# Nanobody design against a Rhodospirillales histidine kinase

The target is a sensory transduction histidine kinase from Rhodospirillales, possibly just one domain of it.

Target sequence: MVAALMDVIPHPIFFKGRDGRYLGCNSHFCQMLGYGYEEVVGKTVFEIAPSNLAQVYHEADLKLMEAGGTQCYASSVKYGDGLTRRGVFFKSVFHDKDGAPAGLVGMFYPMEFMLHVIDM

Starting nanobody (VHH): QVQLVESGGGSVQAGGSLRLSCAASGSISDLLVLGWFRQAPGKEREGVAALLNSDGSTYYANSVKGRFTVSLDNAKNTVYLQMNSLKPEDTALYYCAALPSYVGPISSLSGFFYWGQGTQVTVSA

In silico complex, binder last:
Amino acid sequence: MVAALMDVIPHPIFFKGRDGRYLGCNSHFCQMLGYGYEEVVGKTVFEIAPSNLAQVYHEADLKLMEAGGTQCYASSVKYGDGLTRRGVFFKSVFHDKDGAPAGLVGMFYPMEFMLHVIDM
Amino acid sequence: QVQLVESGGGSVQAGGSLRLSCAASGSISDLLVLGWFRQAPGKEREGVAALLNSDGSTYYANSVKGRFTVSLDNAKNTVYLQMNSLKPEDTALYYCAALPSYVGPISSLSGFFYWGQGTQVTVSA
């Protein structure tokens, strides 16, 4: 059910554990990066993104995990077609069954779709 | 908290121009995206123009490209929408919207966006 729900949302979605490694993503995220699902799971941002962008994502993730709750910020993603596109990340901490922080879930909303933000 | 108040709406003949203003009650330096949306009677709300505050880049709906310009005056805490070559199809209630930069506990009172009350633009043939 979770995987099916992630794919009905027409935007790149991903989630990571406490160690900063991808636990999963939807098909839109894979299409964005030009990777298969198995090429994403277990990787860090430093293994799949340009190092300058990866550093931004890593620092934002550390802030979010320390603060808890929800985060949004502007950044860029290099797509599988080689082009870098601007957008907004929306991220939230998720918790395990015992209530402890277990990681984060995120979505990238490209700026060219920001005019459709009401559909969110 | 930021409050957004639109002004500058009105009636104009086709081919005319209007400038909408959106005054923010607080500092807009912490807002990521500033934009304009519109809703015509019987239609869904649609995005018109957006400005990314970090670098000033702008984005437009295809229906308004070349005719509308979004801009920001930081000194006045005001976002503008310059609307030229207006058409009857541009008739709508126009809303200002803003997306803040945020990290922290979830707020139960608001979504991610602040919205204004809207200002009416009417374009007669």

The site on the target spans strand residues T70 to A74, R86, V88 and F90, and a largely hydrophobic loop and helix from M111 to I118. Numbering is sequential along each chain and follows no antibody scheme. All structures and binding effects here are computed, not measured. The starting nanobody is the first lead.

## Step 1: L32M, D55N and Y102I

In the binder, L32 (CDR1) rests against target C72 and Y73, and D55 (CDR2) forms a salt bridge with target R86. Y102 (CDR3) touches target T70 and shares a backbone hydrogen bond with target C72. The triple variant, modelled with the target, is seemingly a far weaker binder and is dropped. It has no reliable pose, and no single replacement can be blamed.

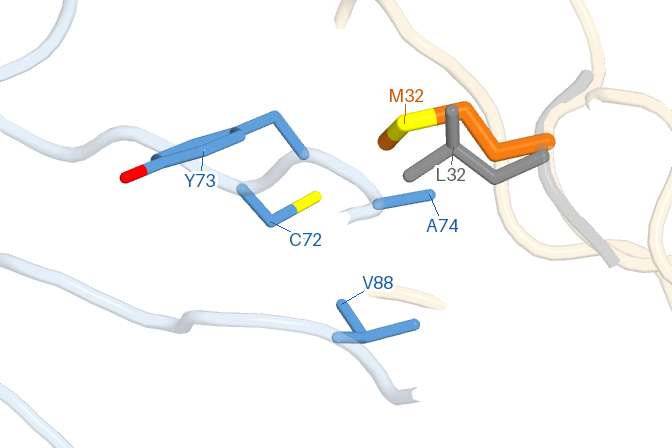
L32M, overlaid on the earlier pose near target C72, Y73, A74 and V88, with the old side chain gray, the new one orange and target residues blue. These views use one predicted model apiece and draw its polar contacts as dashes; a bond that most other predictions lack is treated as absent in the text.

## Step 2: L52H

Binder L52, in CDR2, lies against target R86 and M111. Modelling suggests that, upon L52H, the binder loses affinity, so leucine stays. The histidine cannot be placed with certainty, but a polar ring probably suits methionine and the arginine's aliphatic stem less well.

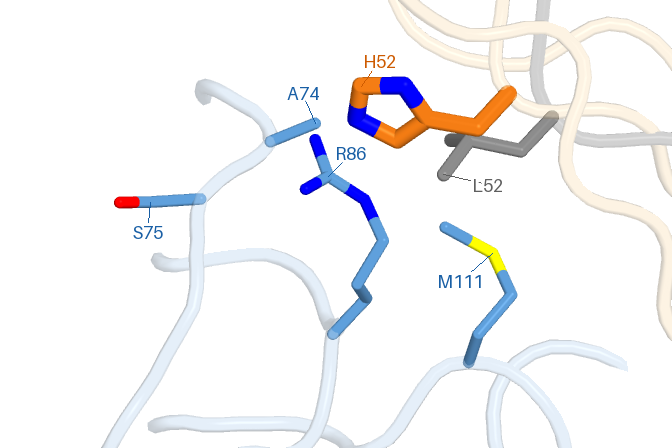
L52H with target A74, S75, R86 and M111.

## Step 3: L99Y

Binder L99, in CDR3, covers target V88 and F90. As a result of L99Y, predicted affinity decreases, and the current lead stands. No dependable pose emerges; tyrosine may be too long or too polar for this hydrophobic patch.

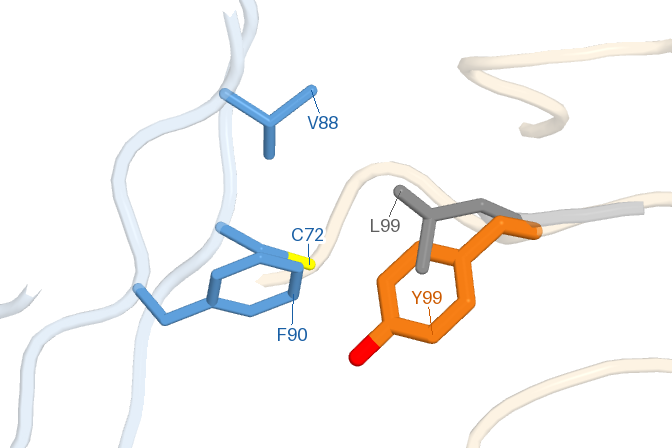
L99Y with target C72, V88 and F90.

## Step 4: V33R

Binder V33, in CDR1, meets target M111 and M114. V33R is a large predicted loss for binding and is discarded. Its contacts are unresolved, though burying a long, charged side chain among methionines is likely to be costly.

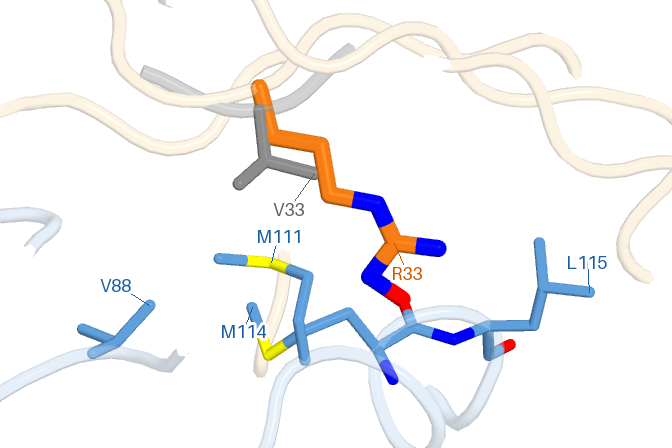
V33R with target V88, M111, M114 and L115.

## Step 5: D55R

This replacement reverses the charge of binder D55, the CDR2 salt-bridge partner of target R86. The modelled variant appears to bind more weakly, so aspartate remains. The pose is uncertain, but an attraction has presumably become a repulsion.

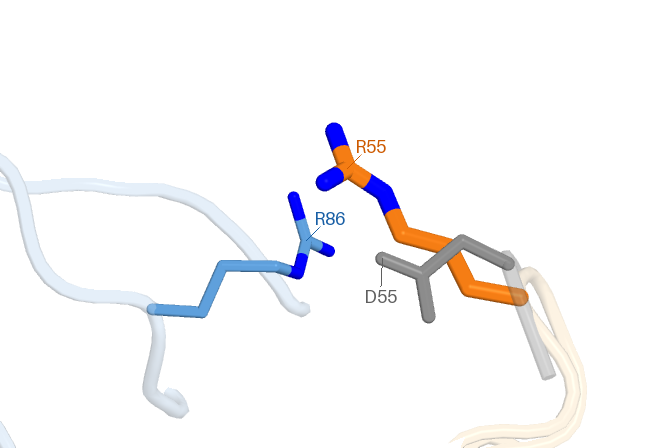
D55R with target R86.

## Step 6: V33G

V33G removes the binder side chain that touches target M111 and M114. Modelling suggests a steep fall in affinity, and valine is retained. There is no trustworthy pose to inspect. Since arginine also fares badly, the position seems to need a compact hydrophobic group, although glycine may also loosen CDR1.

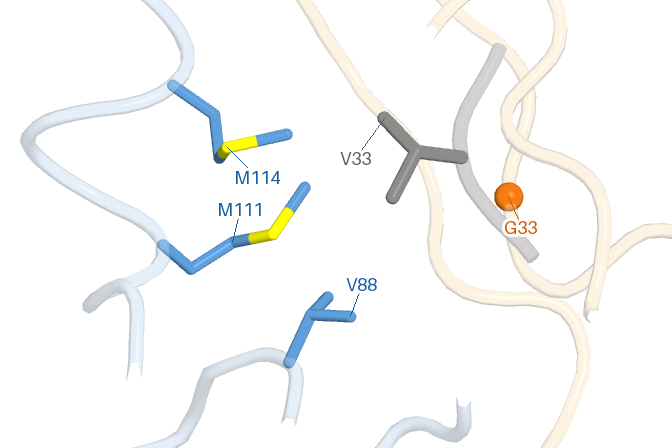
V33G with target V88, M111 and M114.

## Step 7: V103T and L109F

In the binder's CDR3, V103 leans on target Q71, while L109 has no consistent partner. With both replacements, predicted affinity increases, and the variant becomes the current lead.

T103 still touches target Q71, now hydrogen-bonds to it, and reaches target K63. F109 settles against target T70. Binder F112 loses target T70, and binder F37 loses target V117. Threonine adds a hydroxyl to a valine-like shape, and phenylalanine offers a broader surface; either could explain the gain.

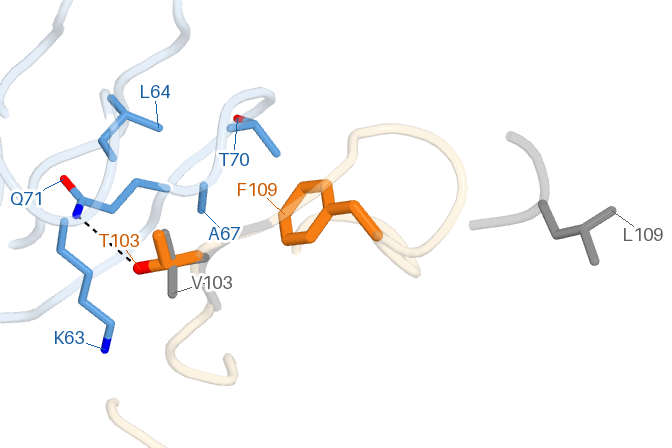
V103T and L109F with target K63, L64, A67, T70 and Q71.

## Step 8: Y59W

Binder Y59, in CDR2, sits against target M111. Y59W is a predicted loss for binding and is not kept. Tryptophan touches target R86 and E112 as well as M111, but CDR3 shifts: Y102 and F109 leave target T70, F109 meets target F90, and F112 meets target C72. The larger ring may gain local contact at the expense of the overall fit.

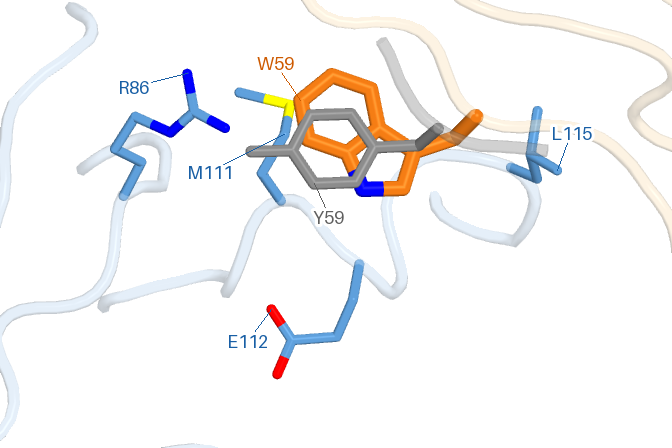
Y59W with target R86, M111, E112 and L115.

## Step 9: Y102I

Binder Y102, which touches target T70 and pairs with the backbone of target C72, is now replaced alone. Modelled in the complex, the variant is seemingly no different as a binder, and the current lead keeps tyrosine.

Isoleucine preserves the backbone bond and rests on target C72 instead. Binder F112 picks up target T70, while binder T103 loses target Q71. An aromatic ring appears unnecessary at this position.

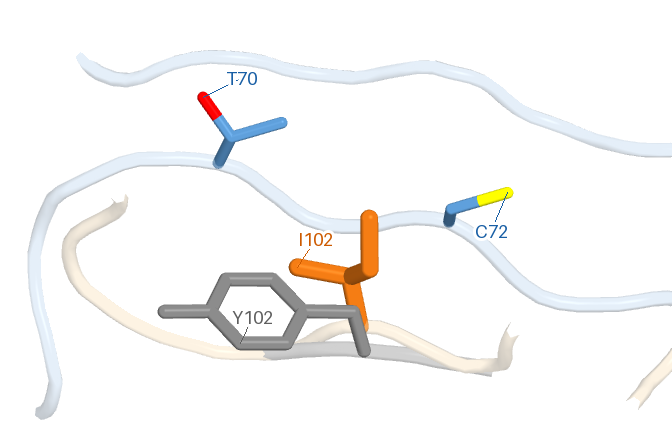
Y102I with target T70 and C72.

## Step 10: L32I

In the current lead, L32 of CDR1 contacts target C72, Y73 and A74. Modelling suggests that, upon L32I, the binder gains affinity, and the replacement is carried forward.

I32 keeps target Y73 and A74 and trades C72 for V88. Binder Y59, T103 and F112 gain target E112, L64 and C72 respectively, while binder L99 leaves C72. Branching closer to the backbone probably fits this strand surface better.

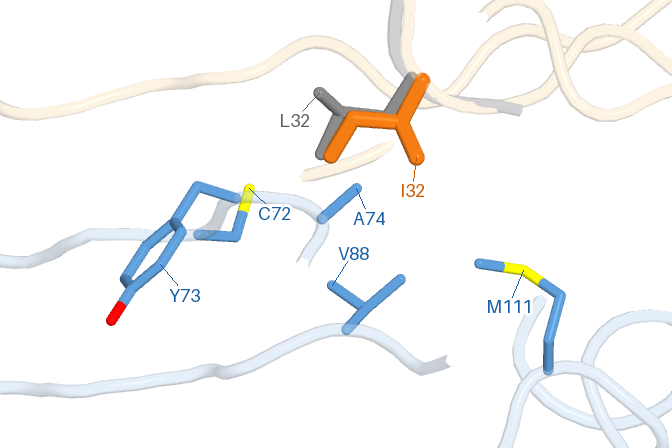
L32I with target C72, Y73, A74, V88 and M111.

## Step 11: F113H

Binder F113, in CDR3, lies on target V117 and I118. With F113H, predicted affinity holds, and the current lead is unchanged. Histidine makes no lasting contact. Among other shifts, target M114 loses binder V33 and gains binder F112. The phenylalanine's contacts may contribute little, or the rearrangement may compensate.

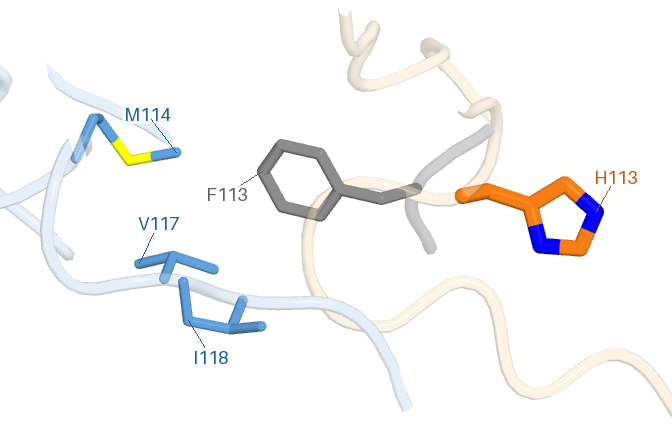
F113H with target M114, V117 and I118.

## Step 12: G104Q

Binder G104, in CDR3, shares a main-chain hydrogen bond with target T70. G104Q is a computed loss for binding, so glycine stays. The bond disappears, glutamine finds no stable partner, and binder Y102 also leaves T70. Glycine likely permits a backbone shape that brings the loop against the target strand.

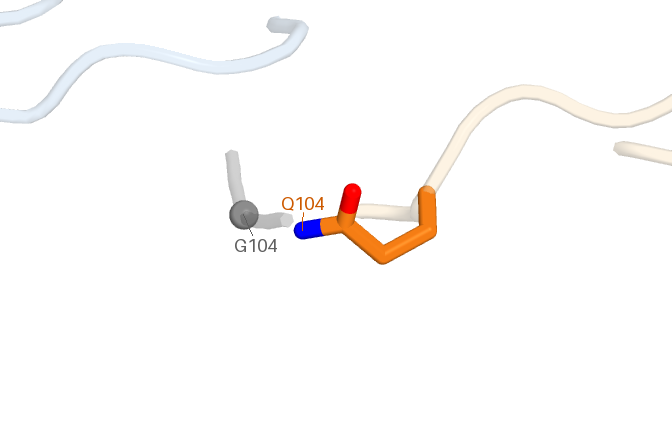
G104Q, with the old binder overlaid on the new pose and no target residue near enough to draw.

## Step 13: I106R

Binder I106, in CDR3, touches target G69 and T70. The I106R variant, modelled with the target, is seemingly a stronger binder and becomes the current lead.

R106 hydrogen-bonds with target T70, including backbone to backbone, and binder G104 gains a backbone bond to target G69. In the framework, R45 forms a salt bridge with target D119, although it and F37 leave target I118. The benefit may come from closer backbone pairing more than from the added charge.

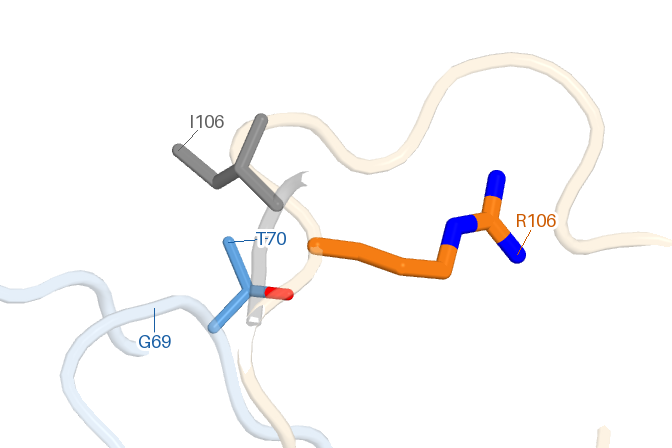
I106R with target G69 and T70.

## Step 14: Y102S

Serine replaces binder Y102, which still touches target T70 and bonds to the backbone of target C72. As a result, predicted affinity decreases, and tyrosine is kept.

The C72 bond survives, but S102 makes no packing contact. Backbone bonds from binder G104 to target G69 and from binder R106 to target T70 vanish, as does the framework R45 salt bridge. Since isoleucine is tolerated in step 9, hydrophobic bulk here probably steadies the loop.

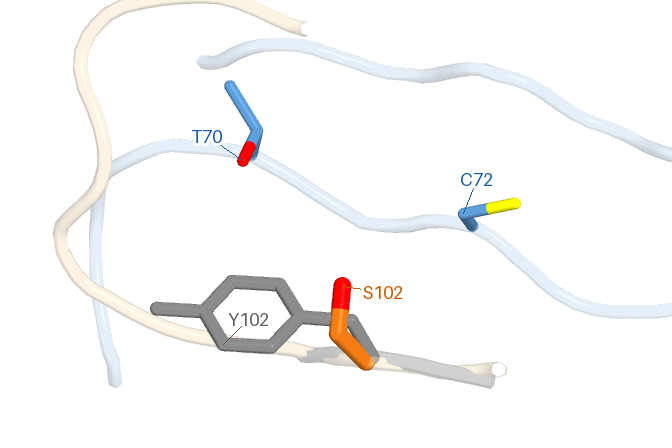
Y102S with target T70 and C72.

## Step 15: Y59K, P100A and F112L

Binder Y59, in CDR2, contacts target M111. In CDR3, P100 only grazes target C72, while F112 rests against it. Together, the replacements are a predicted gain for binding and are kept.

K59 lies against target E112 and L115, while A100 and L112 meet target C72 much as their predecessors do. Binder F37, A50 and L99 gain target I118, M114 and C72 respectively; binder V33 loses target M111, and the R45 salt bridge goes. Lysine may suit the acidic E112, though they form no salt bridge, and no replacement can be credited alone.

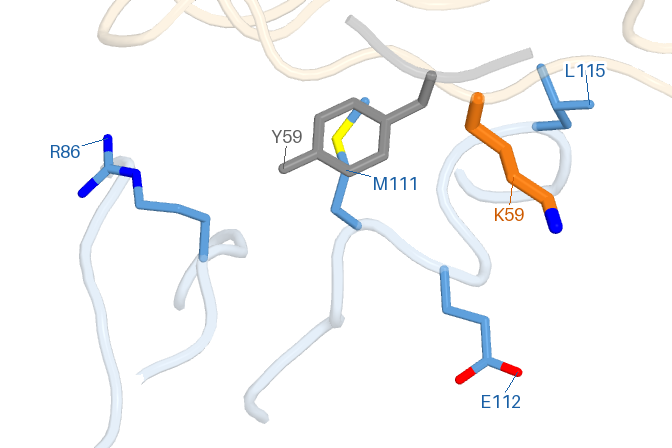
Y59K with target R86, M111, E112 and L115.

## The final design

The step 15 variant is the best overall and is predicted to bind far better than the start. It carries L32I, Y59K, P100A, V103T, I106R, L109F and F112L.

Final sequence: QVQLVESGGGSVQAGGSLRLSCAASGSISDLIVLGWFRQAPGKEREGVAALLNSDGSTKYANSVKGRFTVSLDNAKNTVYLQMNSLKPEDTALYYCAALASYTGPRSSFSGLFYWGQGTQVTVSA

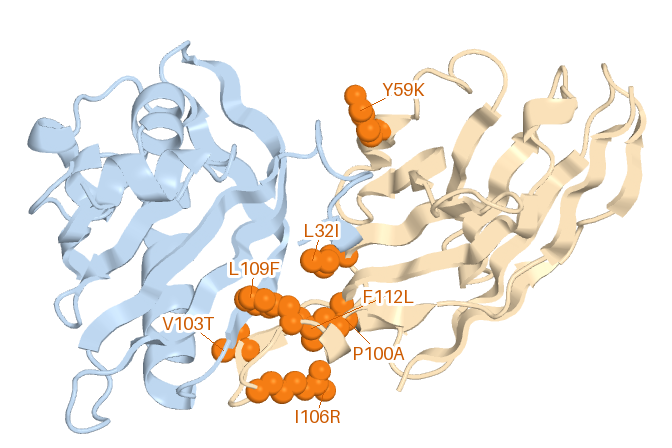
The final complex, with the target pale blue, the binder pale orange and side chains that differ from the start as orange spheres.

## What this target wants from a binder

The predictions favor a CDR3 whose backbone pairs with target G69, T70 and C72. On the binder, that means a bulky, largely hydrophobic residue at 102, glycine at 104 and arginine over isoleucine at 106. Binder T103 with F109, and K59 with A100 and L112, are supported only as groups.

Beside this pairing, the models prefer aliphatic binder side chains: I32 on target Y73, A74 and V88; V33 on target M114; L52 on target R86 and M111; and L99 on target C72, V88 and F90. Binder D55 supplies a negative charge for target R86, while position 113 tolerates histidine.

The predictions argue against arginine or glycine at binder position 33, polar rings at 52 and 99, positive charge at 55, tryptophan at 59, serine at 102 and glutamine at 104.